# Substitutions in a minibinder against a bacterial cytidyltransferase-like domain-containing protein

The target was a bacterial cytidyltransferase-like domain-containing protein.

Target sequence: MSVVFVGRFQPLHNGHVSVIQQYTDLVIAIGSSQYSRSADNPLNFAERLWCLQQVTTAPIVAVPDIHDDAHWVEHLLNIVYTVTPTVDGVISGNAHVQRLCQAAGVTVIPIVPTLPIDATALRQLIRQHNPIWKQYVPTVIHQSIEPIIAQTPA

Starting binder sequence: QIHWWTRIFREMLDELNGKTFEEVAEIVRAKLADEDVDDDDEDLEIVLQMAATYIVYRQQREQRQQ

Folding the sequences together gives this model.
Amino acid sequence: MSVVFVGRFQPLHNGHVSVIQQYTDLVIAIGSSQYSRSADNPLNFAERLWCLQQVTTAPIVAVPDIHDDAHWVEHLLNIVYTVTPTVDGVISGNAHVQRLCQAAGVTVIPIVPTLPIDATALRQLIRQHNPIWKQYVPTVIHQSIEPIIAQTPA
Amino acid sequence: QIHWWTRIFREMLDELNGKTFEEVAEIVRAKLADEDVDDDDEDLEIVLQMAATYIVYRQQREQRQQ
């Protein structure tokens, strides 16, 4: 079963790691790959890639935004097919991505939340210098992400 | 329908095999120049990101086969 896990990983957190560990035949798609140094996208692509590489050897692809909902799923699949011959489903916690996949007839695999907090709340905790964020993020990436996220404007 | 960034990326895959990241940057610049695309650092960076992840994927696959 070949699946694609789509996320921004801004930042990578233990909920993402839980999803990654459930599948042996996984491709990770880093969405909005061209954006950086903004409130919602503080980490650049290379920083997000490096973080994922600390927790998985799964293939990773960059999926830039094309601002075209009608062609987004085709766009995703054309990129993913460079590293895998088939896609049996798409994993996403993003409701818009889920709707686009459903409309294109692509199977959506739902995420059961494992954390009480999402990436938006994590970024807020980091900016507030509230160490609670550390319990939700793999230790190996703490030093790499903290100064970047804390210095981006909210 | 395929976005032109993705078309260019897919067209260069065979050229990327066995290349270093520095060599990949040269290949991407040459390909964009061949496509008569307006000079745009964002387009270059986007295609570089795609190519770089493909090189990482190939390196990991080759290591597993050893």
């Amino acid at each position: 079963m070949s699946v694609v896990f789509v996320g921004r990983f801004q930042p990578l957190h233990n909920g993402h790691v839980s999803v990654i560990q459930q599948y042996t035949d996984l491709v990770i798609a880093i969405g909005s790959s061209q954006y950086s140094r903004s409130a919602d996208n503080p980490l650049n692509f290379a920083e997000r890639l490096w973080c994922l590489q600390q927790v998985t050897t799964a293939p990773i692809v960059a999926v830039p935004d094309i601002h075209d909902d009608a062609h987004w799923v085709e766009h995703l699949l054309n990129i993913v097919y460079t590293v895998t011959p088939t896609v049996d489903g798409v994993i996403s916690g993003n409701a818009h991505v889920q709707r686009l996949c459903q409309a294109a007839g692509v199977t959506v695999i739902p995420i059961v939340p494992t954390l009480p907090i999402d990436a938006t709340a994590l970024r807020q905790l980091i900016r507030q210098h509230n160490p609670i964020w550390k319990q939700y993020v793999p230790t190996v990436i703490h030093q790499s992400i903290e100064p970047i996220i804390a210095q981006t404007p909210a | 329908q395929i976005h032109w960034w993705t078309r260019i990326f897919r067209e260069m895959l065979d050229e990327l095999n066995g290349k270093t990241f520095e060599e990949v940057a040269e290949i991407v610049r040459a390909k964009l120049a061949d496509e008569d695309v307006d000079d745009d650092d964002e387009d270059l960076e986007i295609v570089l990101q795609m190519a770089a992840t493909y090189i990482v994927y190939r390196q990991q696959r080759e290591q597993r086969q050893q």

Every structure and every change in binding described here came from prediction, not measurement.

## Q49Y

The Q49Y mutant was predicted to bind far less tightly than the baseline, the starting design. Q49, in the binder's third helix, had rested against target F45. Tyrosine can pair well with another aromatic ring, but this mutant could not be placed reliably on the target. The rigid ring may have needed more room than the flexible glutamine.

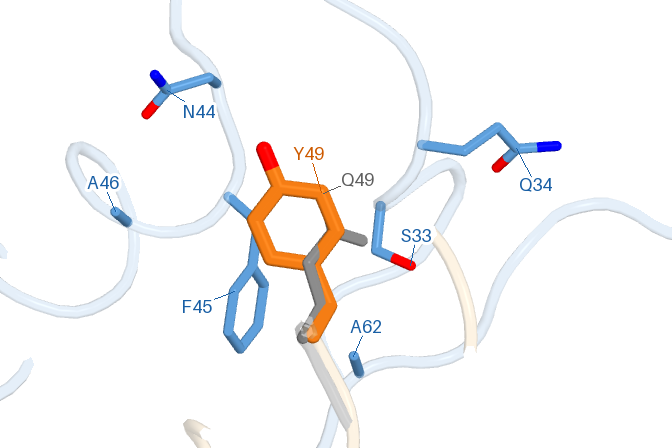
Q49Y near target Q34, F45 and A62, with the old side chain in gray, the new one in orange and target residues in blue. Each close-up shows one of several predicted models, with close polar atoms joined by dashes; only those that persist from model to model count as bonds in the text.

## Q1R

Predicted engagement of the target waned sharply with Q1R. At the binder's N-terminus, glutamine had lain against target H71 and hydrogen-bonded to it. Arginine kept the packing and a backbone hydrogen bond with target E74, but lost the bond to H71. That loss or the added charge may have contributed, though neither clearly explained so large a drop.

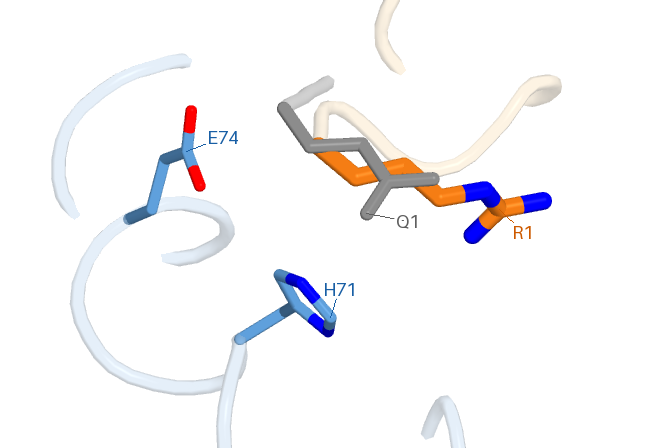
Q1R with target H71 and E74.

## F9V

With F9V, the modelled interface was much worse than the baseline's. F9, in the binder's first helix, had leaned on target T82, whereas the mutant yielded no dependable binding arrangement. Valine is hydrophobic too, but it probably could not replace the reach and broad face of the ring.

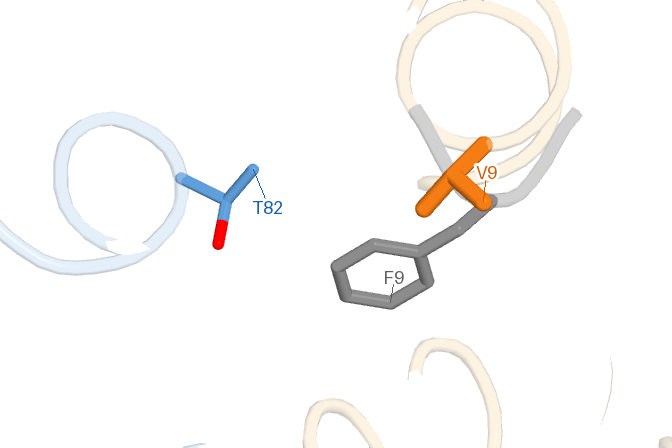
F9V with target T82.

## M50I

The M50I mutant was expected to bind much more weakly than the baseline. From the third helix, M50 had reached target P64 and I79. With isoleucine, the binder's position became uncertain. Methionine is slender and can bend between neighbors, while isoleucine carries its bulk near the backbone, a shape that may have suited this space poorly.

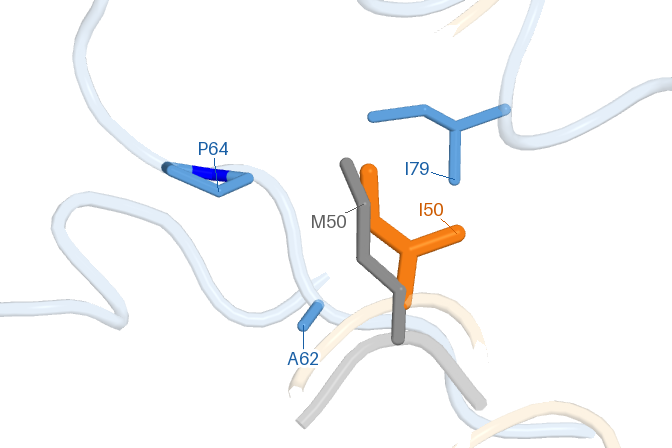
M50I with target A62, P64 and I79.

## I46L

Computed engagement fell steeply with I46L. I46, also in the third helix, had sat against target loop residues Q34 and P64, and no convincing complex emerged for the mutant. Leucine has the same atoms but branches one carbon farther out, which suggested that shape mattered here beyond hydrophobicity alone.

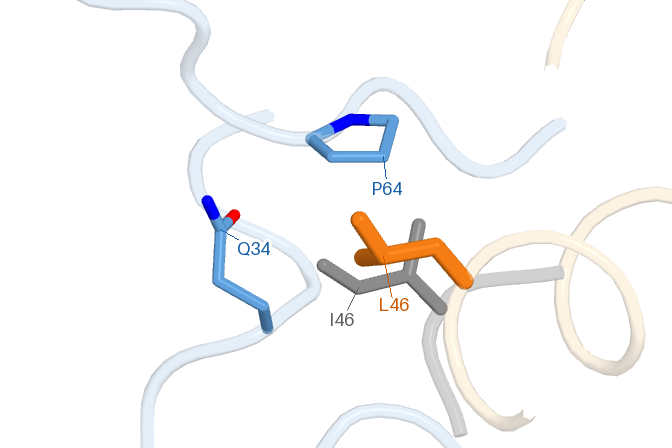
I46L with target Q34 and P64.

## V56M

The predicted interface of V56M was about as good as the baseline's. In the third helix, valine had only grazed target Q53, while the longer methionine reached target L49. Elsewhere, binder R10 gained a hydrogen bond to the backbone of target N78, and binder Q1 lost its bond to target H71. These changes may have offset one another, and V56M was not kept.

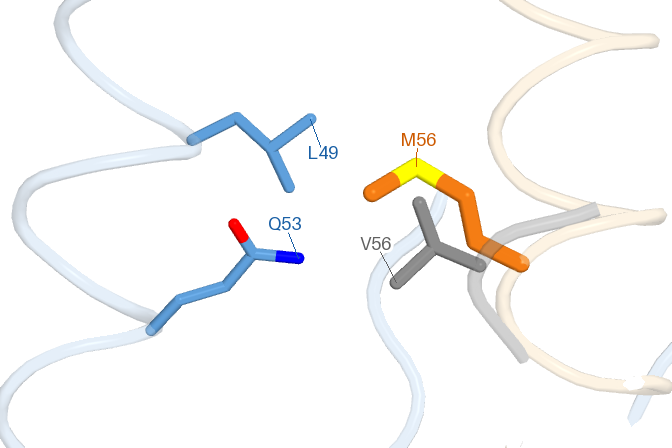
V56M with target L49 and Q53.

## T6S

The T6S mutant was predicted to hold the target far less tightly than the baseline. T6, in the first helix, had nestled against N78 and I79 on a target helix. The mutant's placement was unreliable. Serine keeps threonine's hydroxyl but lacks its methyl group, so that small nonpolar branch probably supplied important packing.

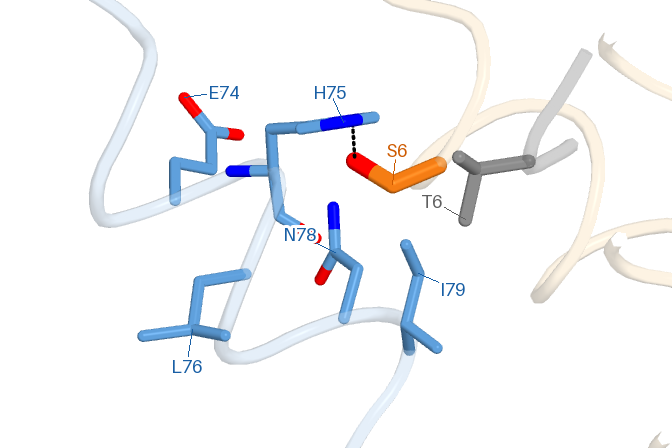
T6S with target H75, N78 and I79.

## H3V

Engagement in the model dropped markedly with H3V. H3, in the binder's N-terminal loop, had lain against target I66. Although valine might seem a natural partner for isoleucine, the prediction gave no trustworthy complex. Histidine's longer, flat side chain may have covered I66 in a way valine could not.

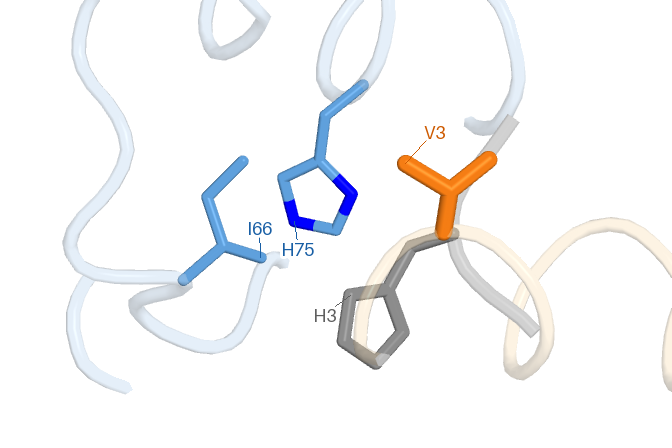
H3V with target I66 and H75.

## I2N

For I2N, the computed interface was far poorer than the baseline's. I2, in the same loop, had touched target N78. Asparagine kept that contact and added a hydrogen bond to it, while binder Q1 lost its bond to target H71. Polar groups give up bonds to water when they pair, so the new bond may have been poor compensation for a lost nonpolar side chain.

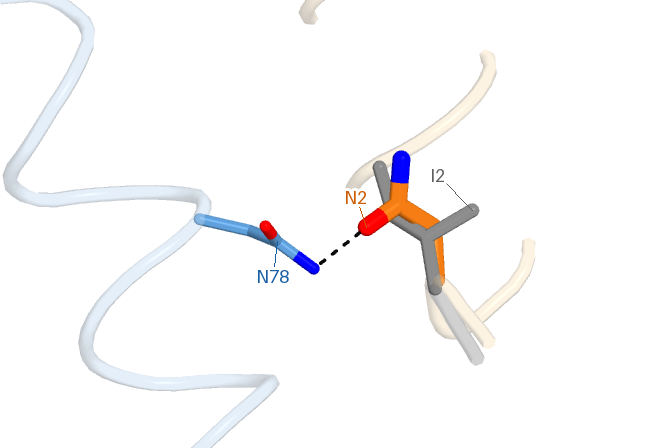
I2N with target N78.

## Y57R

The Y57R mutant was expected to bind far more loosely than the baseline. Y57, in the third helix, had contacted target P59 and V83, both nonpolar. With arginine, no binding mode could be assigned with confidence. A flexible, charged side chain was plausibly a poor replacement for an aromatic ring on this patch.

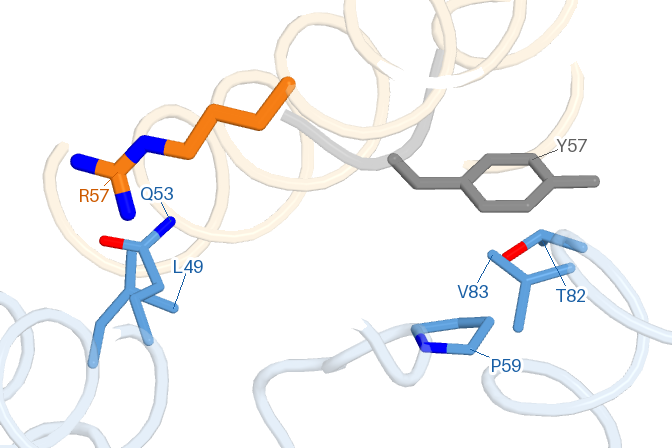
Y57R, with the mutant laid onto the earlier design's pose, near target P59, T82 and V83.

## F9M

Predicted engagement weakened greatly with F9M. The baseline's contact between binder F9 and target T82 gave way to an uncertain complex, as it had with valine. Methionine offers more reach than valine, so length and hydrophobicity were apparently not enough. Both results pointed to a need for the flat, rigid ring.

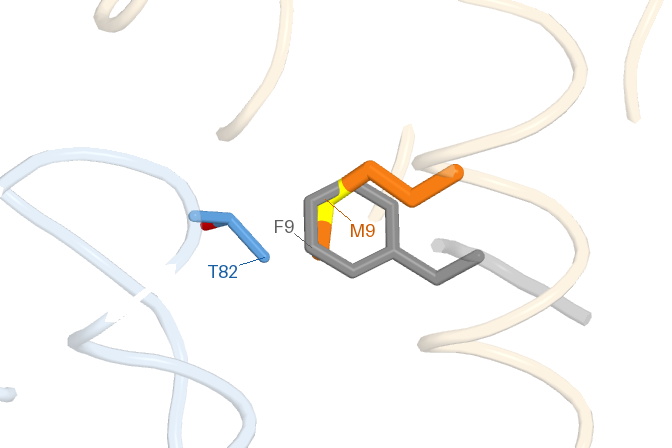
F9M with target T82.

## W5Y

W5Y gave a much worse modelled interface than the baseline. W5, in the first helix, had spanned target loop residues P64 and I66. Tyrosine retained P64 but no longer reached I66, and binder Q1 lost its hydrogen bond to target H71. Tryptophan's larger double ring seemed necessary to cover both nonpolar residues.

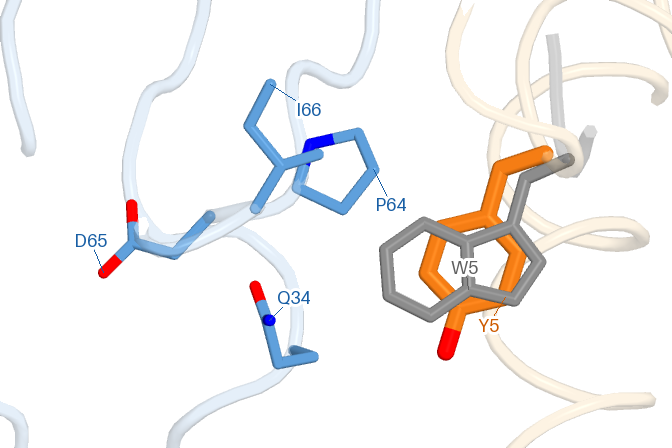
W5Y with target Q34, P64, D65 and I66.

## T6M

The T6M mutant was computed to bind much less tightly than the baseline. Threonine had fitted against target N78 and I79, but methionine left the binder without a credible placement. Serine had removed bulk and methionine added it, both unfavorably, suggesting a snug site for a short, branched side chain.

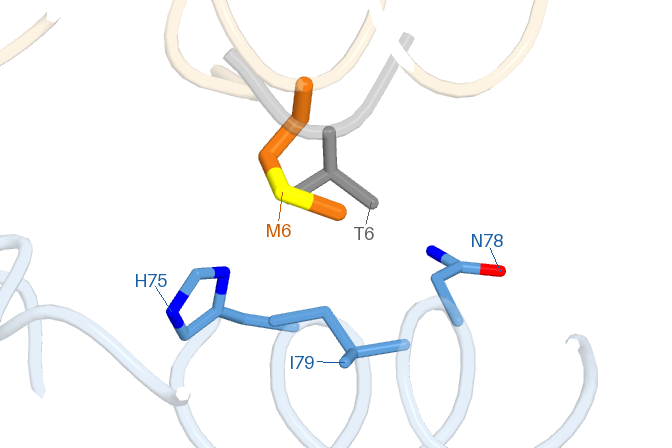
T6M, with the mutant laid onto the earlier design's pose, near target H75, N78 and I79.

## V56Q

Expected engagement waned with V56Q. Glutamine turned valine's glancing contact with target Q53 into a hydrogen bond, so the contacts alone did not explain the decline. Since methionine had been tolerated here, length was an unlikely cause. The amide may have cost more in lost hydration than its bond returned.

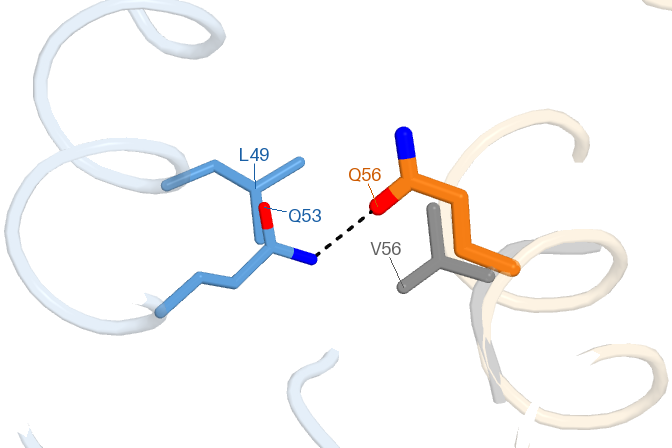
V56Q with target L49 and Q53.

## T6N

With T6N, the predicted interface fell far below the baseline's. Threonine's packing against target N78 and I79 was replaced by another poorly defined complex. Asparagine is close to threonine in size but more polar and, like serine and methionine, lacks a branch at the beta carbon, the one next to the backbone. That branch may have been what all three were missing.

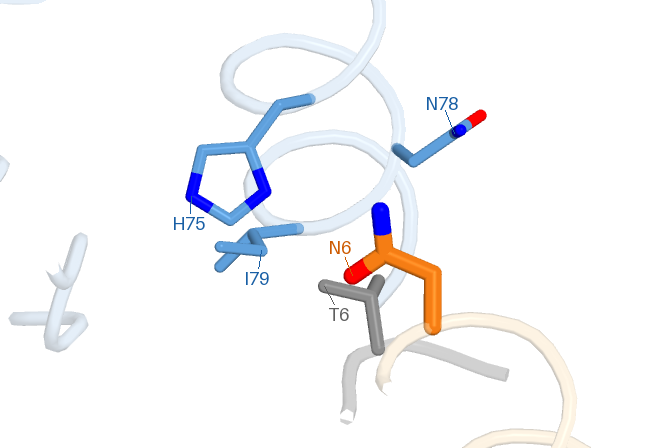
T6N with target H75, N78 and I79.

## I2M

The I2M mutant was predicted to bind more tightly than the baseline. Like isoleucine, methionine rested on target N78, and binder R10 gained a hydrogen bond to that residue's backbone. The same bond had appeared with V56M without a net benefit, so it was not a sure explanation. Unlike asparagine, methionine preserved nonpolar character, and its flexibility may have let the loop settle better. I2M was carried forward as the new baseline.

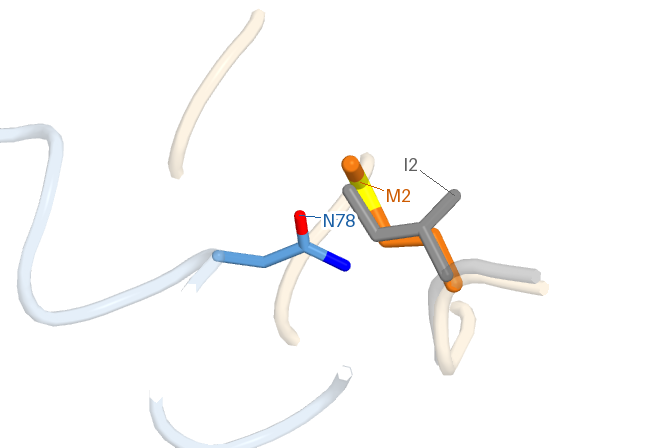
I2M with target N78.

## Q60Y

Modelled engagement declined when Q60Y was added to the I2M baseline. Q60, late in the third helix, had only brushed target T57 and A58. Tyrosine pressed against T57 and hydrogen-bonded to it. These added contacts did not account for the outcome, and the substitution was dropped.

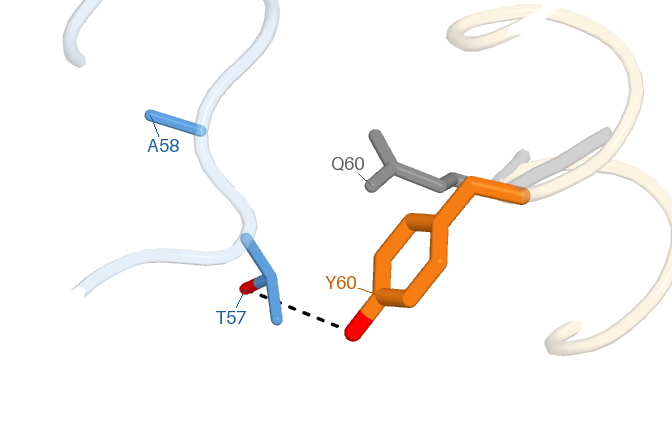
Q60Y with target T57 and A58.

## T6V

Adding T6V gave a better predicted interface than that of the I2M baseline. Valine kept threonine's contacts with target N78 and I79, while binder M50 gained contact with target A62 and binder T53 with target L49. Valine has nearly the same branched shape as threonine, with a methyl in place of the hydroxyl. Together with the serine, methionine and asparagine results, this suggested that the site favored that shape, preferably fully nonpolar. T6V was kept.

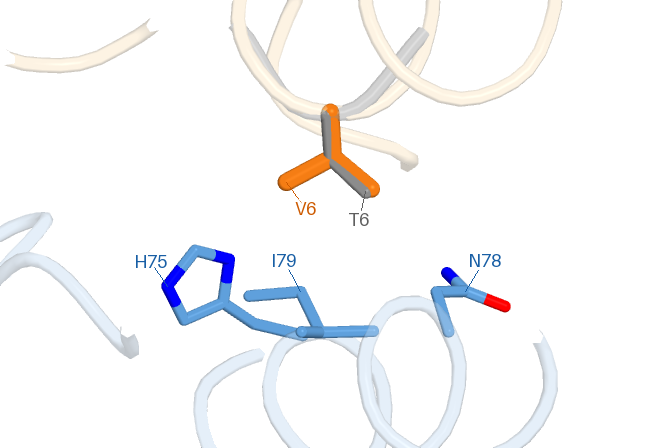
T6V with target H75, N78 and I79.

## The resulting design

The best design overall combined I2M and T6V. It was predicted to bind better than the starting design, and its interface was modelled with confidence.

Final binder sequence: QMHWWVRIFREMLDELNGKTFEEVAEIVRAKLADEDVDDDDEDLEIVLQMAATYIVYRQQREQRQQ

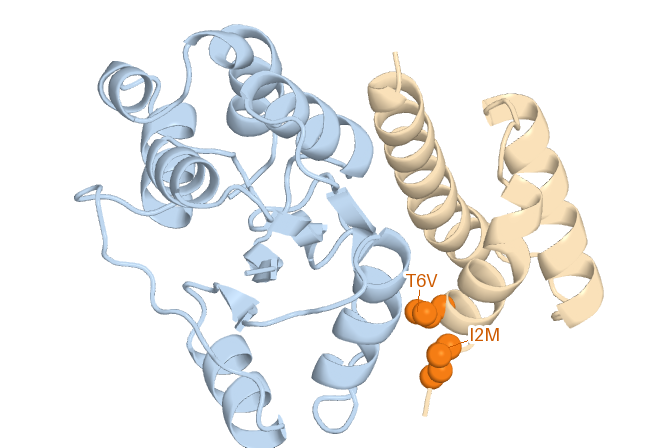
The whole final complex, with the target in pale blue, the binder in pale orange and the side chains that differ from the start as orange spheres.

## What the predictions favored for this target

The predictions favored closely fitted, largely nonpolar packing from the binder's N-terminal loop and its first and third helices. Against the target helix bearing N78, I79 and T82, they preferred a flexible nonpolar methionine at binder position 2, a small beta-branched valine at 6 and an aromatic phenylalanine at 9. Binder R10, L13 and Y54 also met target T82, and R10 hydrogen-bonded to the backbone of target N78, though these positions were never varied. The target loop bearing P64 and I66 was best served by the rings of binder H3 and W5.

Along the third helix, the favored residues were isoleucine at 46 against target Q34 and P64, glutamine at 49 against target F45, and unbranched methionine at 50 against target A62 and I79. Binder T53, also unvaried, met target F45 and L49. Tyrosine at 57 covered target P59 and V83 and hydrogen-bonded to the V83 backbone.

The predictions argued against shrinking or removing the rings at binder positions 3, 5, 9 and 57, changing the branching at 6, 46 or 50, and introducing tyrosine at 49 or arginine at 1. They also gave no support to adding hydrogen bonds for their own sake: the substitutions that formed new ones directly at positions 2, 56 and 60 all weakened predicted binding.